Designing a minibinder against NifW 2

The binder covers a mostly helical surface of nitrogenase-stabilizing/protective protein NifW 2 from Cyanobacteriota. Two stretches of the target chain supply exposed valines, leucines and a phenylalanine, with lysines, a histidine and other polar groups alongside.

Target sequence: MTWDIEQFNKLVSAEEYFEFFQLPYDPRVVQVSRLHILKQFSQSIQEIDANNSQASQAEKLDLYCTALKQAYEVFLSSTPLEQKLFKVFKQKPKNIVMLTEIATS

The starting binder has 72 residues and three helices: SLRARLDALMERYRRSVEEEGVSEEDVRYPLEVFERIERRKDFTEEDLEDLIEVVSEFYRQLLDFVRFRRNQ

Predicted structure:
Amino acid sequence: MTWDIEQFNKLVSAEEYFEFFQLPYDPRVVQVSRLHILKQFSQSIQEIDANNSQASQAEKLDLYCTALKQAYEVFLSSTPLEQKLFKVFKQKPKNIVMLTEIATS
Amino acid sequence: SLRARLDALMERYRRSVEEEGVSEEDVRYPLEVFERIERRKDFTEEDLEDLIEVVSEFYRQLLDFVRFRRNQ
Repeated sequence: MTWDIEQFNKLVSAEEYFEFFQLPYDPRVVQVSRLHILKQFSQSIQEIDANNSQASQAEKLDLYCTALKQAYEVFLSSTPLEQKLFKVFKQKPKNIVMLTEIATS
Repeated sequence: SLRARLDALMERYRRSVEEEGVSEEDVRYPLEVFERIERRKDFTEEDLEDLIEVVSEFYRQLLDFVRFRRNQ
């Protein structure tokens, strides 16, 4: 896998970083935690750059890829927020859940 | 009321986005959620509690992001 630092530096949105590194992600996790993921990733980049001044650009990009994966994994727990939004905005199933609940009680 | 608290949180969020100049792309999803909330008036109290948690978390993320950016 060969990544270009000049292309990396042109990226803007969170999703573009995942797609650039060809990392799998759940779009809903990114949507609900975008700013935290971006903040965590940016902090990691700063630490990588400060601690690896002699690393090649390719070596730094490998570290950035790992940092993005770790930033995303920190916020996988945002799933409860996704579930609350789904629950609140989903319409009640018409005849399936209510009939089943009546029959079993 | 829980609805008034929810509306106040959404307004504080929007005000902070404008004051801090946060890119609309970075906050598009929360703002879309706010629009869905504003179009509907029939939330239960349980739904309102859940929405307050969601919007509060969006707001905490925004404040953390703004603070981080200011310290750059």

All structures and outcomes here are computed predictions, and none has been checked by experiment. Each trial is compared with the baseline, the best design so far. Substitutions are always in the binder.

1. Q: What does tryptophan in place of Glu57, in helix 3, do? A: Predicted binding is essentially unchanged, so glutamate stays. Glutamate rests against target Leu81, and the larger ring also reaches target Val32 and His36, but touching more residues brings no clear gain.

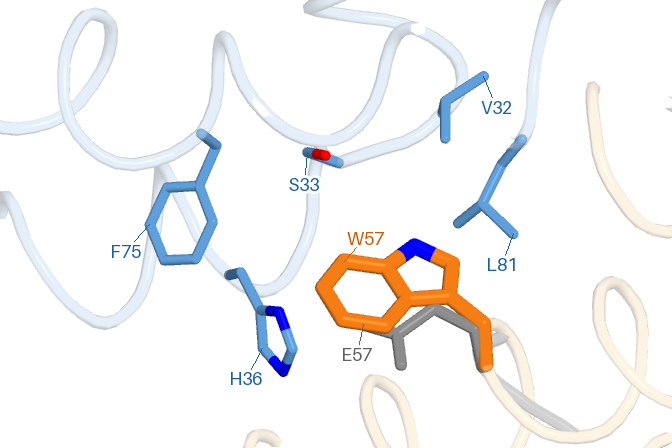
Tryptophan (orange) in place of Glu57 (gray), with target residues including Val32, His36 and Leu81 in blue. Only one of the repeated predictions is pictured each time, with dashes for its possible hydrogen bonds; the text counts only contacts that most of the models share.

2. Q: What about phenylalanine in place of Tyr29, in helix 2? A: It is predicted to be tolerated, and the baseline stands. Either ring lies against target Gln31, Val32 and Leu85, suggesting that the hydroxyl adds little here.

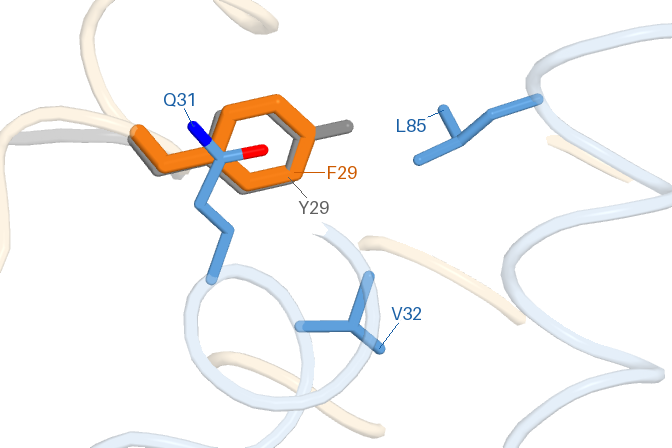
Phenylalanine in place of Tyr29, with target Gln31, Val32 and Leu85.

3. Q: How does tyrosine in place of Val27, in helix 2, fare with serine in place of Phe68, in helix 3? A: Predicted binding is greatly reduced, and both are dropped. Val27 only grazes target Leu35, while Phe68 covers target Lys39, Ser42 and Gln43. The variant cannot be placed reliably on the target. Losing the Phe68 ring is a plausible cause, but neither substitution is isolated.

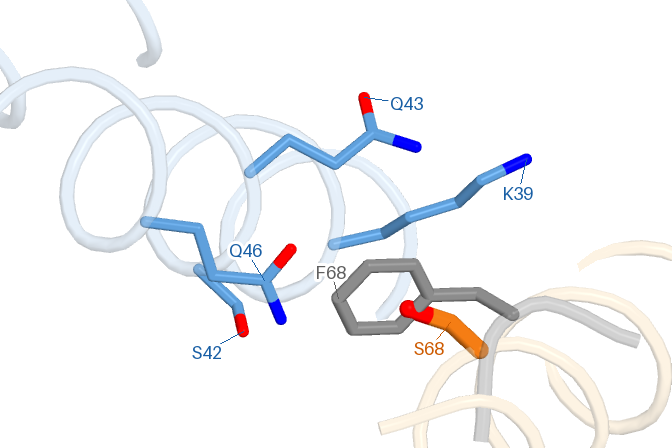
Serine in place of Phe68, with target Lys39, Ser42, Gln43 and Gln46.

4. Q: What follows from leucine in place of Asp26, in helix 2? A: Predicted affinity rises, and Leu26 joins the baseline. Both side chains meet target Leu35, whose hydrocarbon surface probably suits another leucine better than a charged carboxylate.

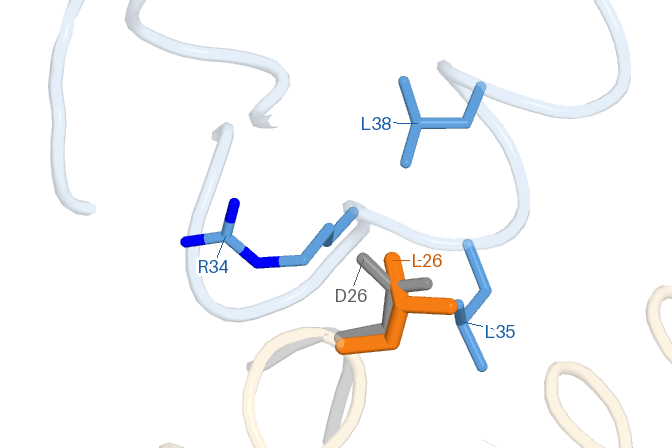
Leucine in place of Asp26, with target Arg34, Leu35 and Leu38.

5. Q: What if helix 2 carries arginine in place of Tyr29 and valine in place of Arg36? A: The pair is predicted to be severely damaging and is discarded. In the baseline, Tyr29 contacts target Gln31 and Leu85, while Arg36 lies against target Phe89 and hydrogen-bonds to target Gln91. The variant has no dependable bound structure, so its contacts cannot show which substitution matters.

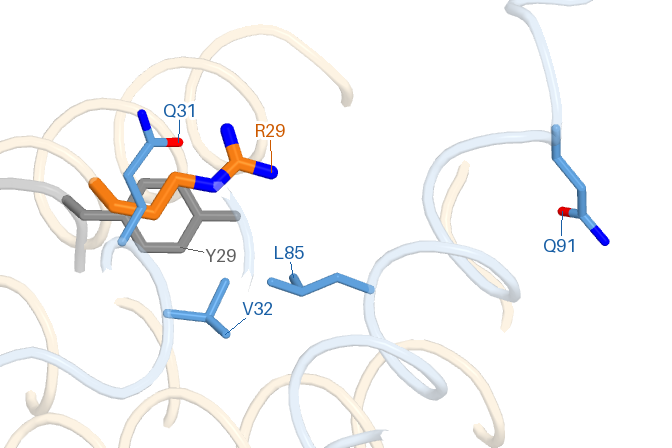
Arginine in place of Tyr29, with target Gln31, Val32, Leu85 and Gln91.

6. Q: And lysine in place of Leu26? A: Predicted affinity falls, so leucine remains. Lysine still touches target Leu35 and extends to target Leu38. With both charges now ranking below leucine, this spot appears to prefer a nonpolar side chain.

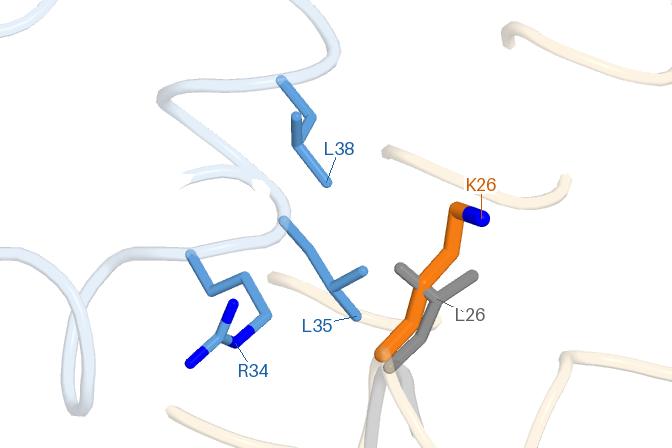
Lysine in place of Leu26, with target Arg34, Leu35 and Leu38.

7. Q: With Leu26 present, what does tryptophan in place of Glu57 do? A: Predicted binding is again about unchanged, and the baseline holds. The ring adds target Val32 and His36 to the Leu81 contact, and binder Gln61 gains hydrogen bonds to the target backbone, without evident benefit.

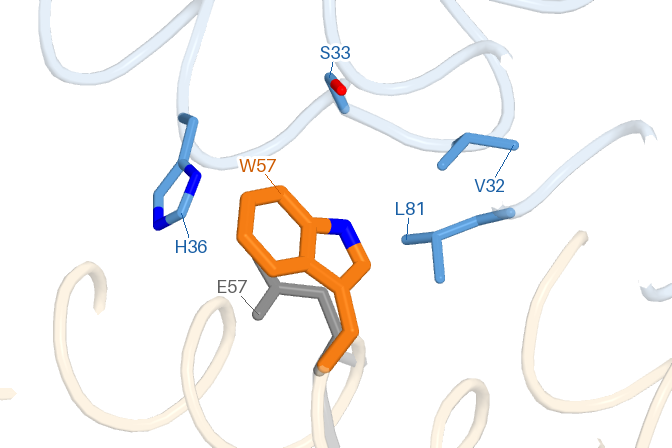
Tryptophan in place of Glu57, with target Val32, Ser33, His36 and Leu81.

8. Q: How does leucine in place of Glu53, in helix 3, fare? A: It is predicted to be tolerated but is not adopted. A salt bridge to target Lys84 gives way to packing against that lysine. Binder Asp50 gains a salt bridge to it, which may compensate.

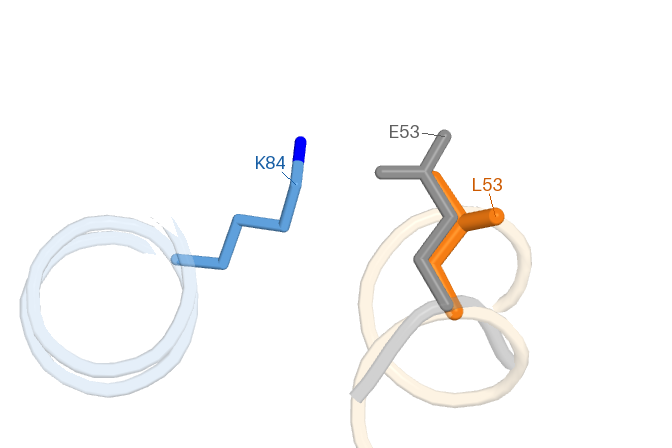
Leucine in place of Glu53, with target Lys84.

9. Q: What comes of asparagine in place of Gln61, in helix 3? A: The design is predicted to bind far worse, so glutamine stays. Glutamine hydrogen-bonds to the backbone of target Val32 and sits against target Ser33 and His36. Asparagine engages only His36, by packing and a hydrogen bond. One carbon shorter, it probably cannot bring its amide to the same backbone site.

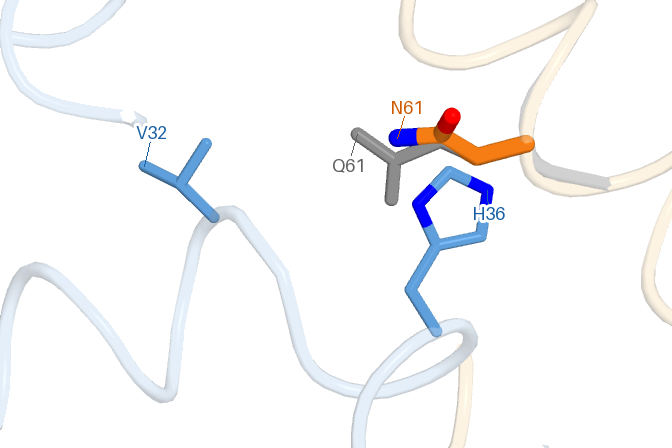
Asparagine in place of Gln61, with target Val32 and His36 and the old binder overlaid on the new pose.

10. Q: What about aspartate in place of Glu45, in helix 3? A: Predicted binding is effectively unchanged, as is the baseline. Neither acid makes lasting contact with the target.

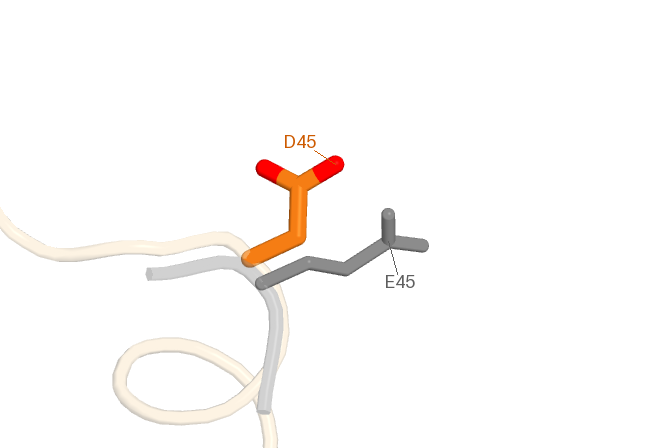
Aspartate in place of Glu45, with no target residue near enough to draw.

11. Q: And serine in place of Glu32, in helix 2? A: The substitution is predicted to be tolerated and is not carried forward. Neither side chain holds a steady target contact, which may explain the indifference.

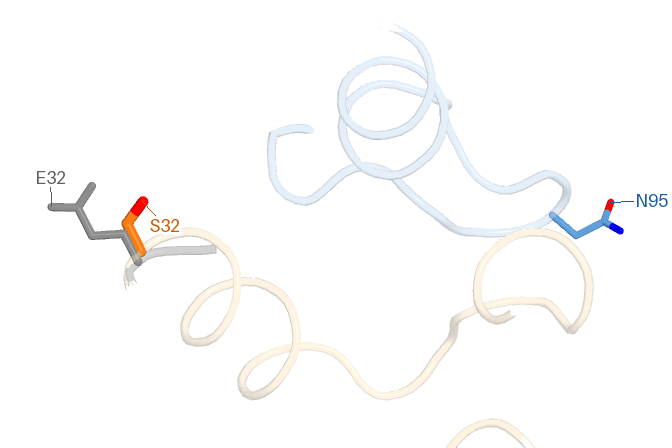
Serine in place of Glu32, with target Asn95.

12. Q: What happens with isoleucine in place of both Val17, in helix 1, and Asp64, in helix 3? A: Predicted binding is reduced, and neither is kept. Position 17 has no stable target contact either way. Position 64 trades a hydrogen bond to target His36 for packing against target Lys39, making it the likelier cause, though it is not tested alone.

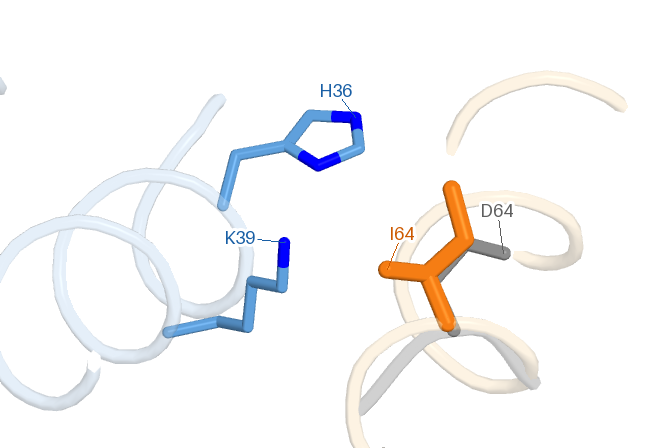
Isoleucine in place of Asp64, with target His36 and Lys39.

13. Q: What if helix 3 carries glutamate in place of Asp47 and tryptophan in place of Glu57? A: Predicted binding is improved, and both enter the baseline. Position 47 still touches target Val88, while position 57 keeps target Leu81 and adds His36. Binder Asp50 gains a salt bridge to target Lys84, and binder Gln61 gains hydrogen bonds to the backbone of target Leu35 and His36. Tryptophan alone is neutral, so Glu47 seems to matter, by itself or in combination. Its contacts do not reveal why.

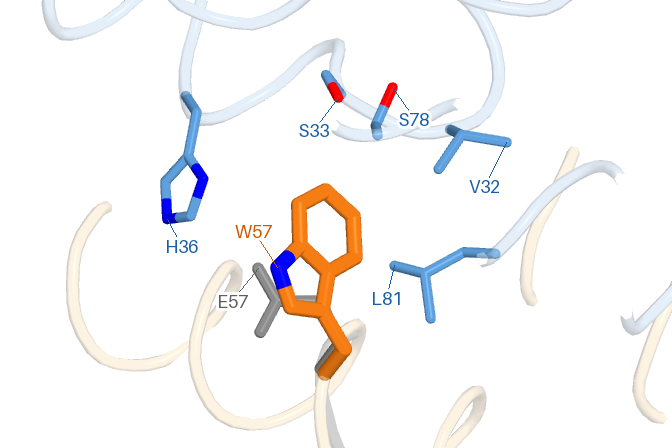
Tryptophan in place of Glu57, with target Val32, Ser33, His36, Ser78 and Leu81.

14. Q: How does helix 2 take arginine in place of Glu25 with phenylalanine in place of Tyr29? A: Predicted affinity falls, and the pair is set aside. Position 25 only skims the target near Ser13, before and after. Phe29 keeps target Gln31 and Leu85 and adds Phe86, but binder Leu51 loses target Phe89. Phenylalanine's earlier neutrality casts suspicion on arginine, although the baseline has since changed.

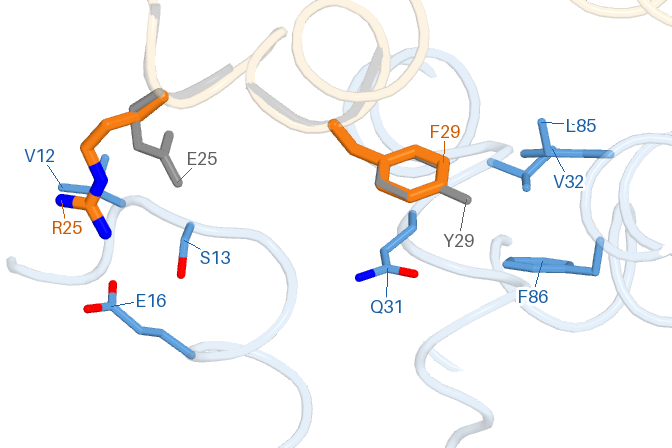
Arginine in place of Glu25 and phenylalanine in place of Tyr29, with target Val12, Ser13, Gln31, Leu85 and Phe86 and the old binder overlaid on the new pose.

15. Q: What does tyrosine in place of Trp57 do? A: It is predicted to be advantageous and becomes part of the baseline. Tyrosine retains target His36 and Leu81, adds target Val32 and Ser78, and hydrogen-bonds to target Ser33. Binder Asp64 shifts from hydrogen bonding to packing with target His36. A smaller ring tipped with a hydroxyl seems to suit this partly polar patch.

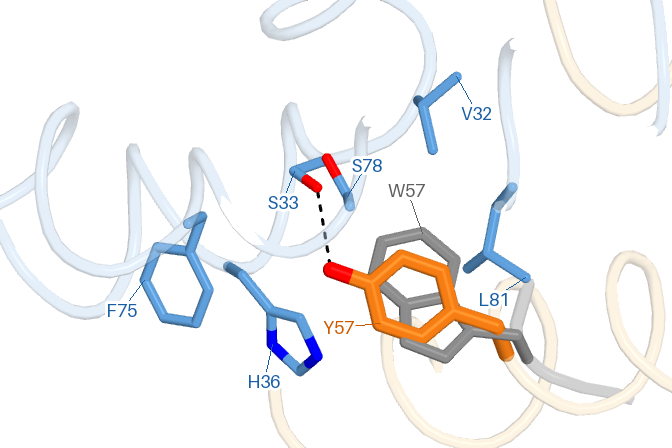
Tyrosine in place of Trp57, with target Val32, Ser33, His36, Ser78 and Leu81.

16. Q: What about glutamate in place of Leu62, in helix 3? A: The variant is predicted to bind worse, so leucine is retained. Both residues contact target Leu35, and putting a charge against it probably costs more than is recovered by new hydrogen bonds from binder Tyr57 and Asp64 to target His36.

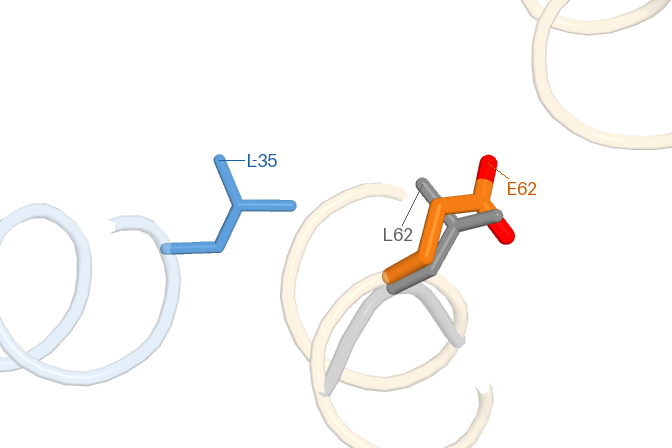
Glutamate in place of Leu62, with target Leu35.

17. Q: What follows from lysine in place of Arg36 with tryptophan in place of Tyr57? A: Predicted affinity falls sharply, and the baseline stands. Lysine, like arginine, lies against target Phe89. Tryptophan hydrogen-bonds to the backbone of target Val32 but gives up the Ser33 bond and the packing with Val32 and Ser78. Trial 15 suggests that this explains part of the drop, and lysine may add to it.

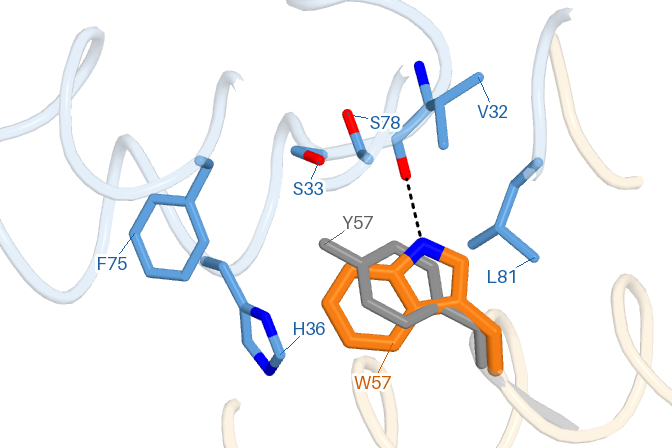
Tryptophan in place of Tyr57, with target Val32, Ser33, His36, Ser78 and Leu81.

The best design comes from trial 15, with leucine in place of Asp26, glutamate in place of Asp47 and tyrosine in place of Glu57. It is predicted to bind far better than the start, and its interface is modelled with confidence.

Final sequence: SLRARLDALMERYRRSVEEEGVSEELVRYPLEVFERIERRKDFTEEELEDLIEVVSYFYRQLLDFVRFRRNQ

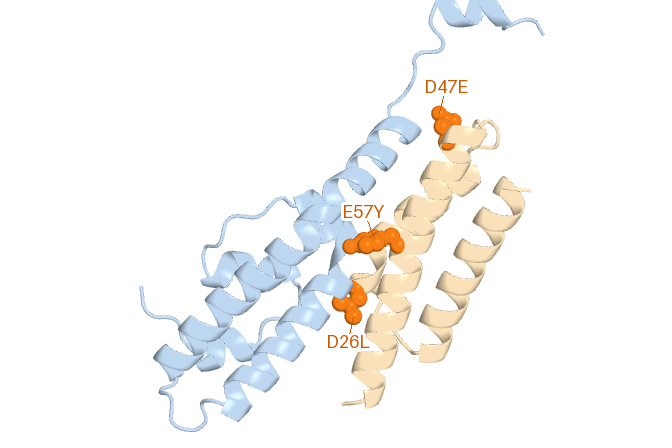
The final complex, with the target pale blue, the binder pale orange and side chains that differ from the start as orange spheres.

What does this target want from a binder? The predictions favor nonpolar side chains at binder positions 26 and 62, against target Leu35. They favor glutamine at 61, long enough to bond to the target backbone around Val32 to His36, and tyrosine at 57, which combines packing with a hydrogen bond to target Ser33.

The favored design also keeps rings at 29 and 68, arginine at 36 and aspartate at 64, and carries glutamate at 47, though the evidence for these comes from paired substitutions. Binder Val33, Phe43, Leu51 and Val54 cover the target's Leu85, Val88 and Phe89 patch but are never varied. Nearby binder acids pair with target Lys84 and Lys87, and among them Glu53 appears replaceable.

The predictions argue against putting charge on target Leu35, shortening binder Gln61, or assuming that a side chain helps simply because it touches more of the target.